A tryptophan sits among the arginines of a largely helical, positively charged patch on the target, a sporulation initiation factor Spo0A C-terminal domain-containing protein from Evtepia sp. The starting design, an 84-residue minibinder, laid two helices across this patch.

Target sequence: MGDTALIHEELQALGITPNYKGYQQAVCAIQLALEEESRLRNVTKEIYWVVADAMGCARSDIERNLRTLSLRAWRVNPLRLQEIAPYPLSAPPAASQRITILTTHIQRLRAREAVQA

Starting binder sequence: NEEEIEELEAEIEIIDAILDQIFYLAEQVGKLAFEAKAAGDEEDAEIAFLIFDILLTIIETLDDEINERRKRLRELIEEEEEDQ

Predicted starting complex, target first:
């Protein structure tokens, strides 16, 4: 399964559907992190600003939209977020934390698929 | 005109500041809701999740308001550029 399909599947498992504002922005953000993991060292400049420029929207809109998606995921399926996170979560994760959590999880799924093939 | 642009910019700034505070509150209430659920305090968890849902609705409403104003602002700026 390709990265894009895994991204969609995992977002939807968290209750994040294509109808929400920021869905495509979240997809793009995770794609950028998967392509170059070093972007996670400076999510604002390396991910948010890049996504904003690519999609023609305000930089503050990106962070806000992704923050809302993090709250929504926490409401819908906090146990799934705990399951895939590499550390305990006691509160809704920040937008940057959720990007890291999903990126790392997808990398792990790809490694498992490669072994099982 | 310049007066409408200045009013929109001021309103956007105010809404953005309110949104920042509501996000913080929602994150804190989400934490409390999860903690109450984990502790088996069902009534407290139910109340906290209700407040959390209300805060999410407020966020979505204010996000719509700020985006409408940003759209109008872009239209006014583009109209001035086209007239030049």
């Amino acid at each position: 399964m390709g990265d894009t399909a895994l991204i969609h599947e995992e977002l939807q498992a968290l209750g994040i559907t294509p109808n929400y504002k920021g869905y495509q922005q979240a997809v793009c953000a995770i794609q950028l992190a998967l392509e170059e993991e070093s972007r996670l060292r400076n999510v604002t400049k390396e991910i948010y600003w890049v996504v904003a420029d690519a999609m023609g929207c305000a930089r503050s809109d990106i962070e806000r939209n992704l923050r809302t998606l993090s709250l929504r995921a926490w409401r819908v399926n906090p146990l799934r977020l705990q399951e895939i996170a590499p550390y305990p979560l006691s509160a809704p994760p920040a937008a940057s934390q959720r990007i890291t959590i999903l990126t790392t999880h997808i990398q792990r799924l790809r490694a498992r698929e490669a072994v099982q093939a | 005109n310049e007066e409408e642009i200045e009013e929109l910019e001021a309103e956007i700034e105010i809404i953005d500041a309110i949104l920042d505070q509501i996000f913080y509150l929602a994150e804190q209430v989400g934490k409390l809701a999860f903690e109450a659920k984990a502790a088996g305090d069902e009534e407290d968890a139910e109340i906290a999740f209700l407040i959390f849902d209300i805060l999410l609705t407020i966020i979505e409403t204010l996000d719509d308001e700020i985006n409408e104003r940003r759209k109008r602002l872009r239209e006014l700026i583009e109209e001035e550029e086209e007239d030049q």

All structures and outcomes here were computed, with each effect judged by comparing predicted interfaces rather than by measurement. Each mutant was made from the best design so far, and every swap refers to the binder.

## R70→A

In predicted binding, R70→A was neither a gain nor a loss relative to the starting design. On the binder's second helix, R70 had hydrogen-bonded to target S60 and formed a salt bridge with D61, while lying near the like-charged R64. Alanine made no lasting contact, so losing the repulsion may have offset losing the attractions.

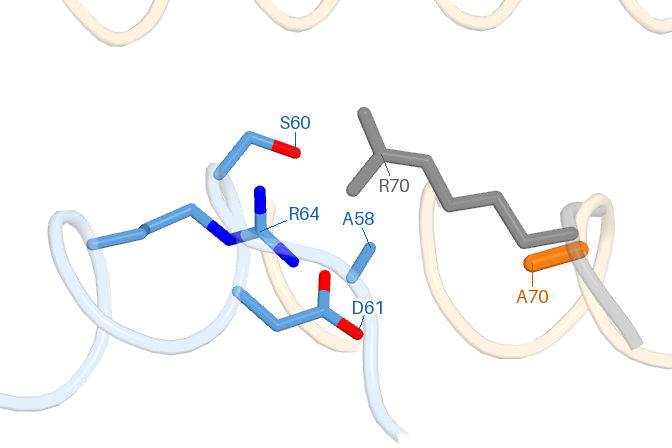
R70→A near target S60, D61 and R64, with the old side chain gray, the new one orange and target residues blue. In every panel, a dashed line is a polar contact in that particular model; the text goes by what most predictions agree on, which may be fewer bonds.

## F23→K

F23→K likely disfavored complex formation, and strongly. On the first helix, F23 had rested against target R64, R67, T68 and L71. Lysine still reached all of them, partly through hydrogen bonds, but probably paid for placing a positive charge between arginines. Binder D63 also lost its salt bridge to target K21.

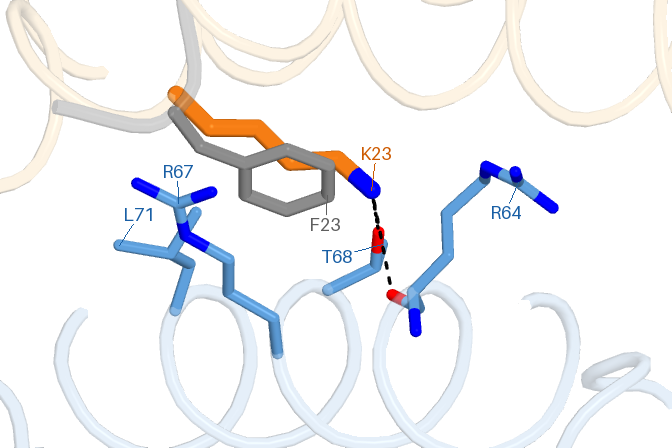
F23→K among target R64, R67, T68 and L71.

## F49→W

Predicted engagement of the target by the F49→W mutant intensified. Phenylalanine at this second-helix position had touched only target R75, whereas tryptophan reached W74 as well. Its broader ring system plausibly suited both an aromatic neighbor and the flat end of an arginine. The swap was carried forward.

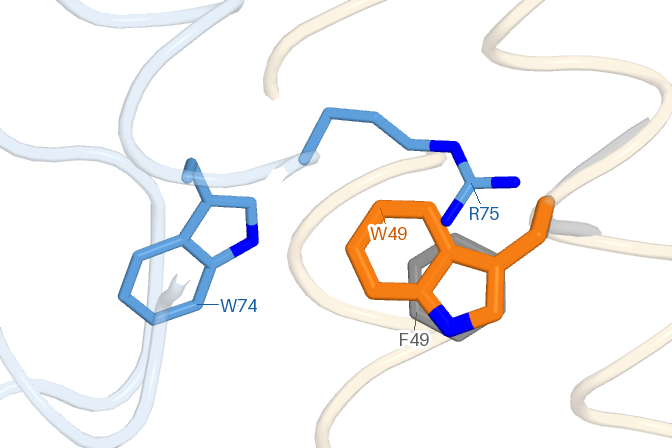
F49→W beside target W74 and R75.

## W49→Q

For modelled binding, W49→Q was a step backward from the best design so far. Glutamine kept no stable hold on target W74 or R75, and binder F34 slipped off target P78. A flexible polar side chain apparently could not replace the ring's surface.

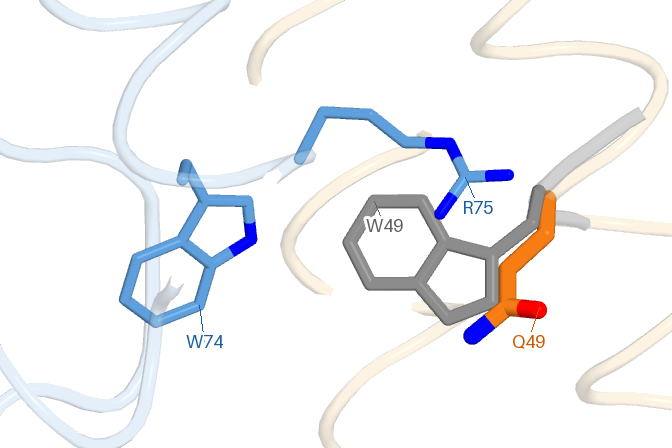
W49→Q beside target W74 and R75.

## L19→F

L19→F was predicted to disfavor complex formation. Leucine on the first helix had only grazed target R64, and phenylalanine leaned on it more fully. However, binder F23 lost target R64 and T68, and binder A26 lost target L71, suggesting that the new contact came at its neighbors' expense.

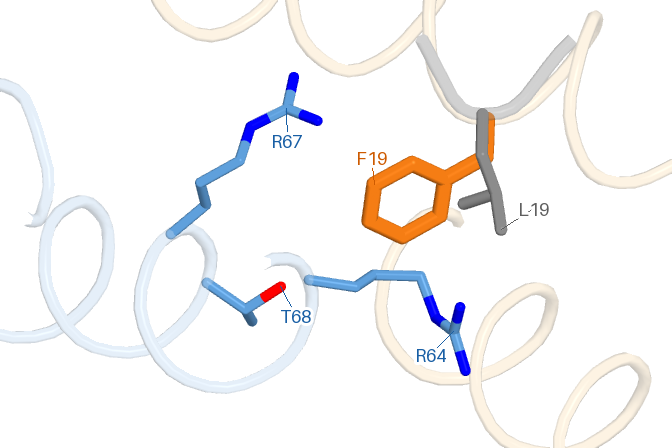
L19→F near target R64, R67 and T68.

## D53→F

Modelled engagement by the D53→F mutant waned sharply. Aspartate on the second helix had both lain against target R75 and paired with its charge. Phenylalanine preserved the touch but not the salt bridge, which was probably the valuable part. Binder D63 also lost its pairing with target R64.

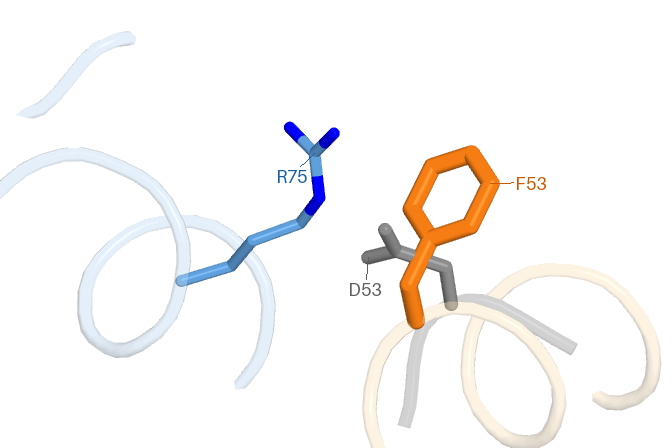
D53→F beside target R75.

## D53→Y

In terms of predicted binding, D53→Y fell behind the best design so far. Tyrosine merely brushed target R75, and the salt bridge was again gone, consistent with a need for negative charge here. The contacts did not explain why tyrosine cost less than phenylalanine.

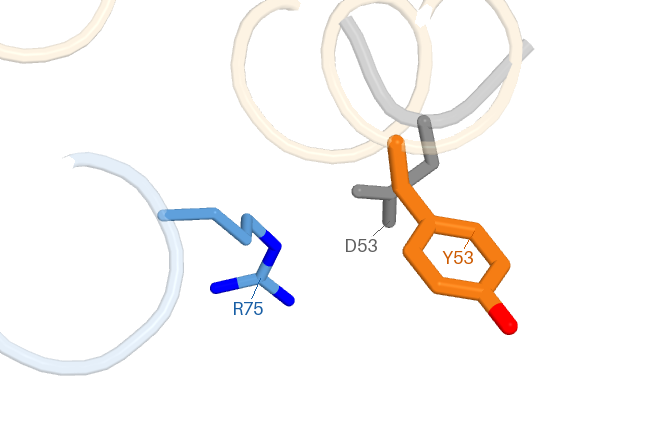
D53→Y beside target R75.

## G30→D

G30→D likely worked heavily against complex formation. Glycine on the first helix had approached target W74 closely enough for a backbone hydrogen bond. With aspartate, the binder could not be placed reliably, so its contacts are unknown. There may simply have been no room for a side chain.

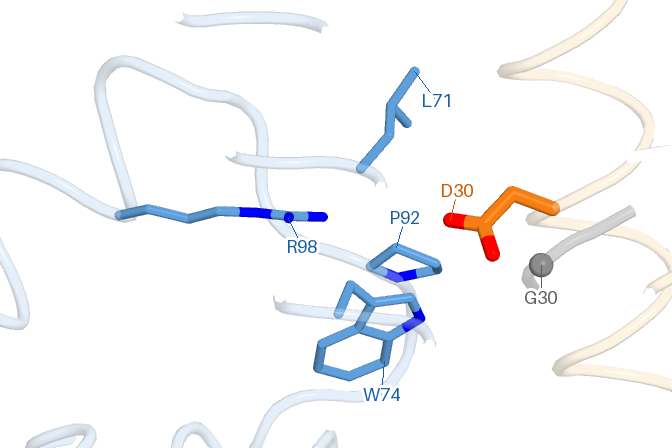
G30→D near target L71, W74, P92 and R98.

## F52→W

Computed engagement dropped steeply with F52→W. Tryptophan met target L71 and R75 from the second helix, just as phenylalanine had. But binder W49 lost target W74, and binder D53 lost R75 altogether, suggesting that the larger ring crowded out useful interactions nearby.

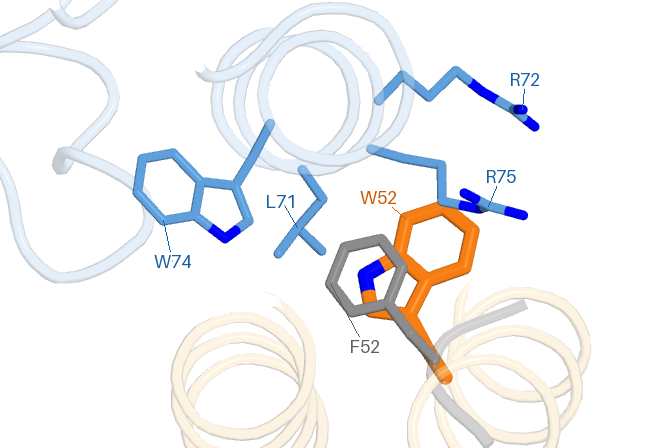
F52→W among target L71, R72, W74 and R75.

## F23→M

For predicted binding, F23→M stood about level with the best design so far. Methionine kept the contacts with target R64, R67 and T68, though not L71. A sizeable nonpolar side chain seemed sufficient here, even without a ring. F23 was retained.

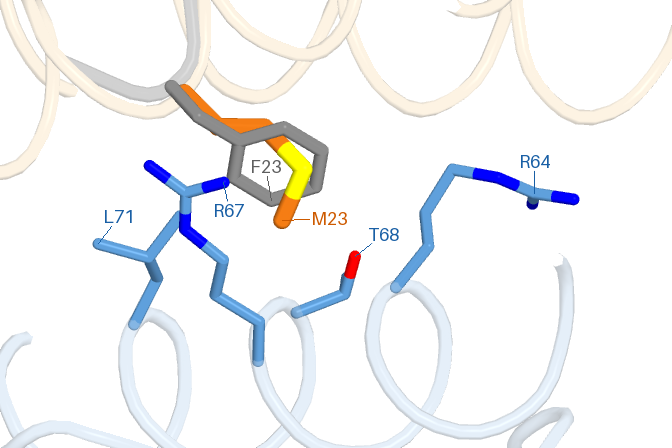
F23→M among target R64, R67, T68 and L71.

## N67→D

N67→D likely favored complex formation. Asparagine on the second helix had only skimmed target K21, D61 and R64. Aspartate, nearly the same shape, formed a salt bridge with K21, plausibly adding attraction without crowding. Farther away, binder E27 gained a contact with target P92 and a salt bridge with R98. The swap joined W49 in the best design so far.

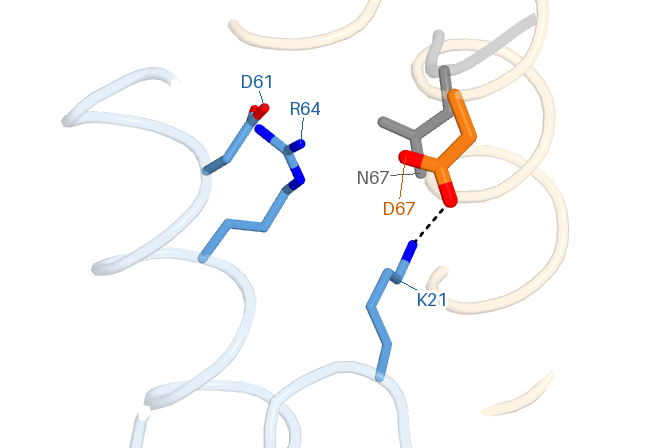
N67→D near target K21, D61 and R64.

## D63→W

The D63→W mutant was predicted to engage the target less well. Aspartate on the second helix had formed salt bridges with target K21 and R64. Tryptophan instead lay against K21, D61 and R64 and hydrogen-bonded to N65. Its bulk may have been the problem, since binder I66 lost target R64 and binder D20 switched from target R67 to R64.

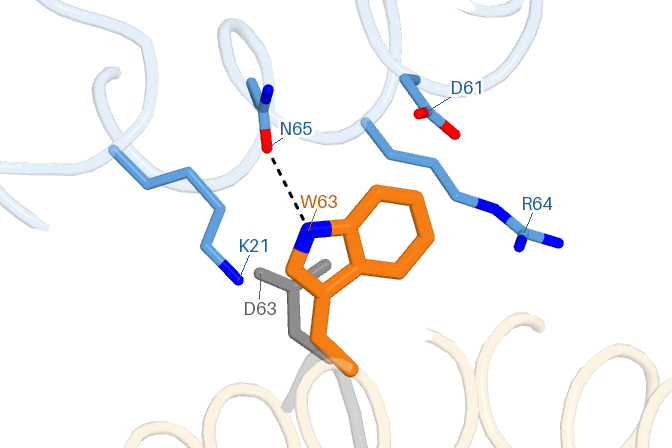
D63→W among target K21, D61, R64 and N65.

## D63→N

In modelled binding, D63→N neither gained nor lost ground. Asparagine traded the salt bridges for hydrogen bonds to target R64 and T68, while binder D67 picked up a salt bridge with R64. Charge at position 63 therefore looked dispensable, at least with D67 nearby. D63 stayed.

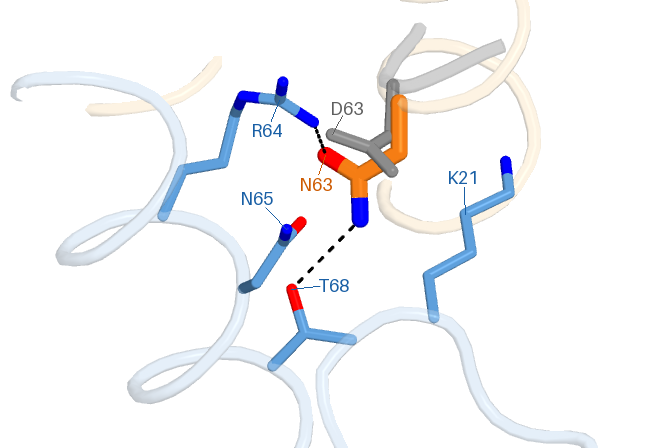
D63→N near target K21, R64, N65 and T68.

## F23→S

F23→S likely made complex formation less favorable. Serine touched and hydrogen-bonded to target R67 but fell short of R64, T68 and L71. Binder D16 and E27 also lost their salt bridges to target R64 and R67, respectively. Serine was presumably too small to fill the space that phenylalanine or methionine occupied.

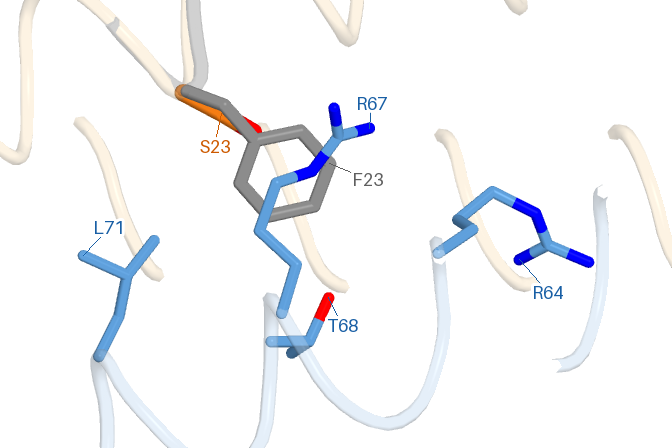
F23→S among target R64, R67, T68 and L71.

## W49→L

Predicted engagement weakened greatly with W49→L. Leucine held on to target R75 but missed W74, while binder F34 lost target P78 and binder E27 lost target P92 and R98. Being nonpolar was apparently not enough here, although the contacts left it unclear why leucine fared worse than glutamine.

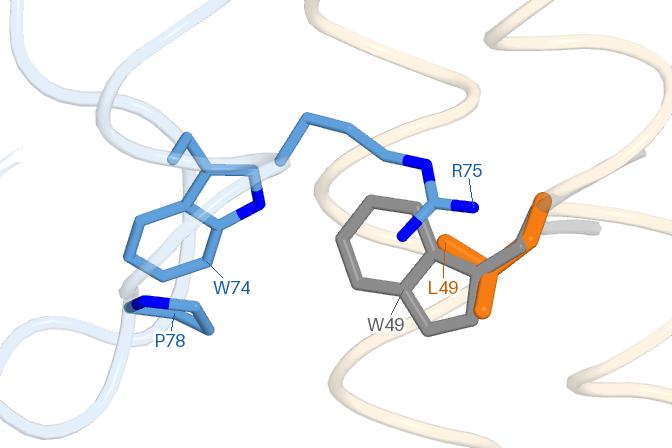
W49→L near target W74, R75 and P78.

## R70→Q

As to computed binding, R70→Q roughly matched the best design so far and was not adopted. Glutamine replaced arginine's interactions with a hydrogen bond to target D61. Together with the alanine mutant, this suggested that position 70 contributed little on balance.

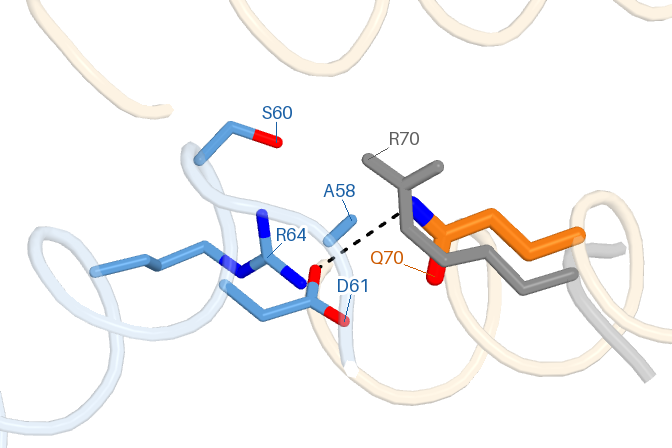
R70→Q near target S60, D61 and R64.

## E60→K

E60→K likely left complex formation about unaffected. Glutamate on the binder's second helix had formed a salt bridge with target R72, whereas lysine found no lasting partner. The pair may have been exposed enough for water to screen it, leaving lysine free to turn away. E60 was kept.

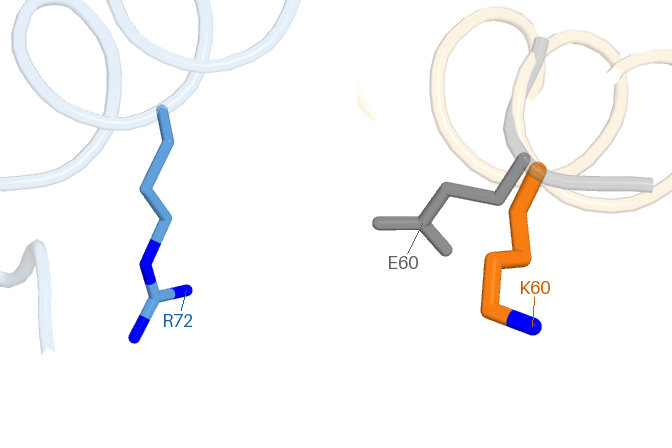
E60→K beside target R72.

## L19→Q

Modelled engagement by the L19→Q mutant waned. Like phenylalanine, glutamine pressed on target R64 more than leucine had. This time binder D16 lost its salt bridge to R64, and binder E27 lost target P92 and R98. Both replacements suggested that closer contact from position 19 unsettled other interactions.

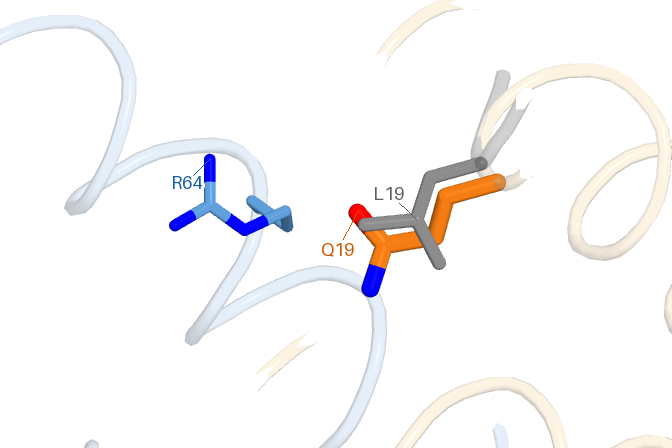
L19→Q beside target R64.

## What the target wants

The best design overall was F49→W/N67→D, with a confidently modelled interface and predicted binding far better than at the start.

Final binder sequence: NEEEIEELEAEIEIIDAILDQIFYLAEQVGKLAFEAKAAGDEEDAEIAWLIFDILLTIIETLDDEIDERRKRLRELIEEEEEDQ

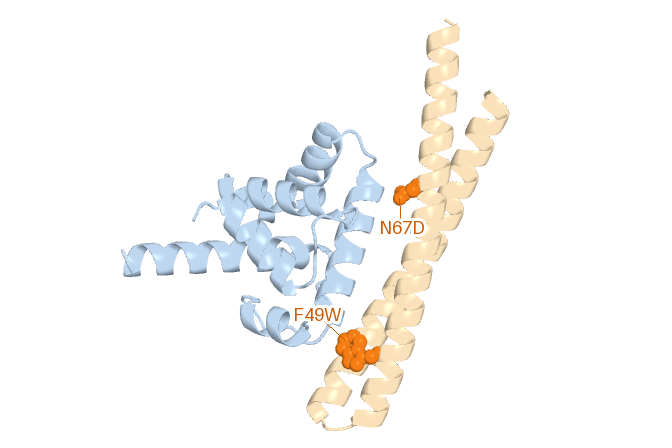
The whole final complex, with the target pale blue, the binder pale orange and side chains that differ from the start as orange spheres.

The predictions favored a close, largely nonpolar fit along target L71, W74 and R75. On the binder, that meant tryptophan at 49, phenylalanine rather than tryptophan at 52, and glycine at 30, where the backbone met the target. Position 23 suited phenylalanine or methionine. Binder F34 extended the interface toward target P78 and Q82 but was never varied.

Charge appeared to matter selectively. The predictions favored aspartate at binder 53, facing target R75, and at binder 67, facing target K21. Binder 63 accepted aspartate or asparagine, while 60 and 70 tolerated the swaps tried.

The modelled results argued against lysine or serine at binder 23, aspartate at 30, leucine or glutamine at 49, phenylalanine or glutamine in place of L19, and aromatic rings at 53 or 63. Extra contact from one side chain tended not to help when its neighbors lost their own.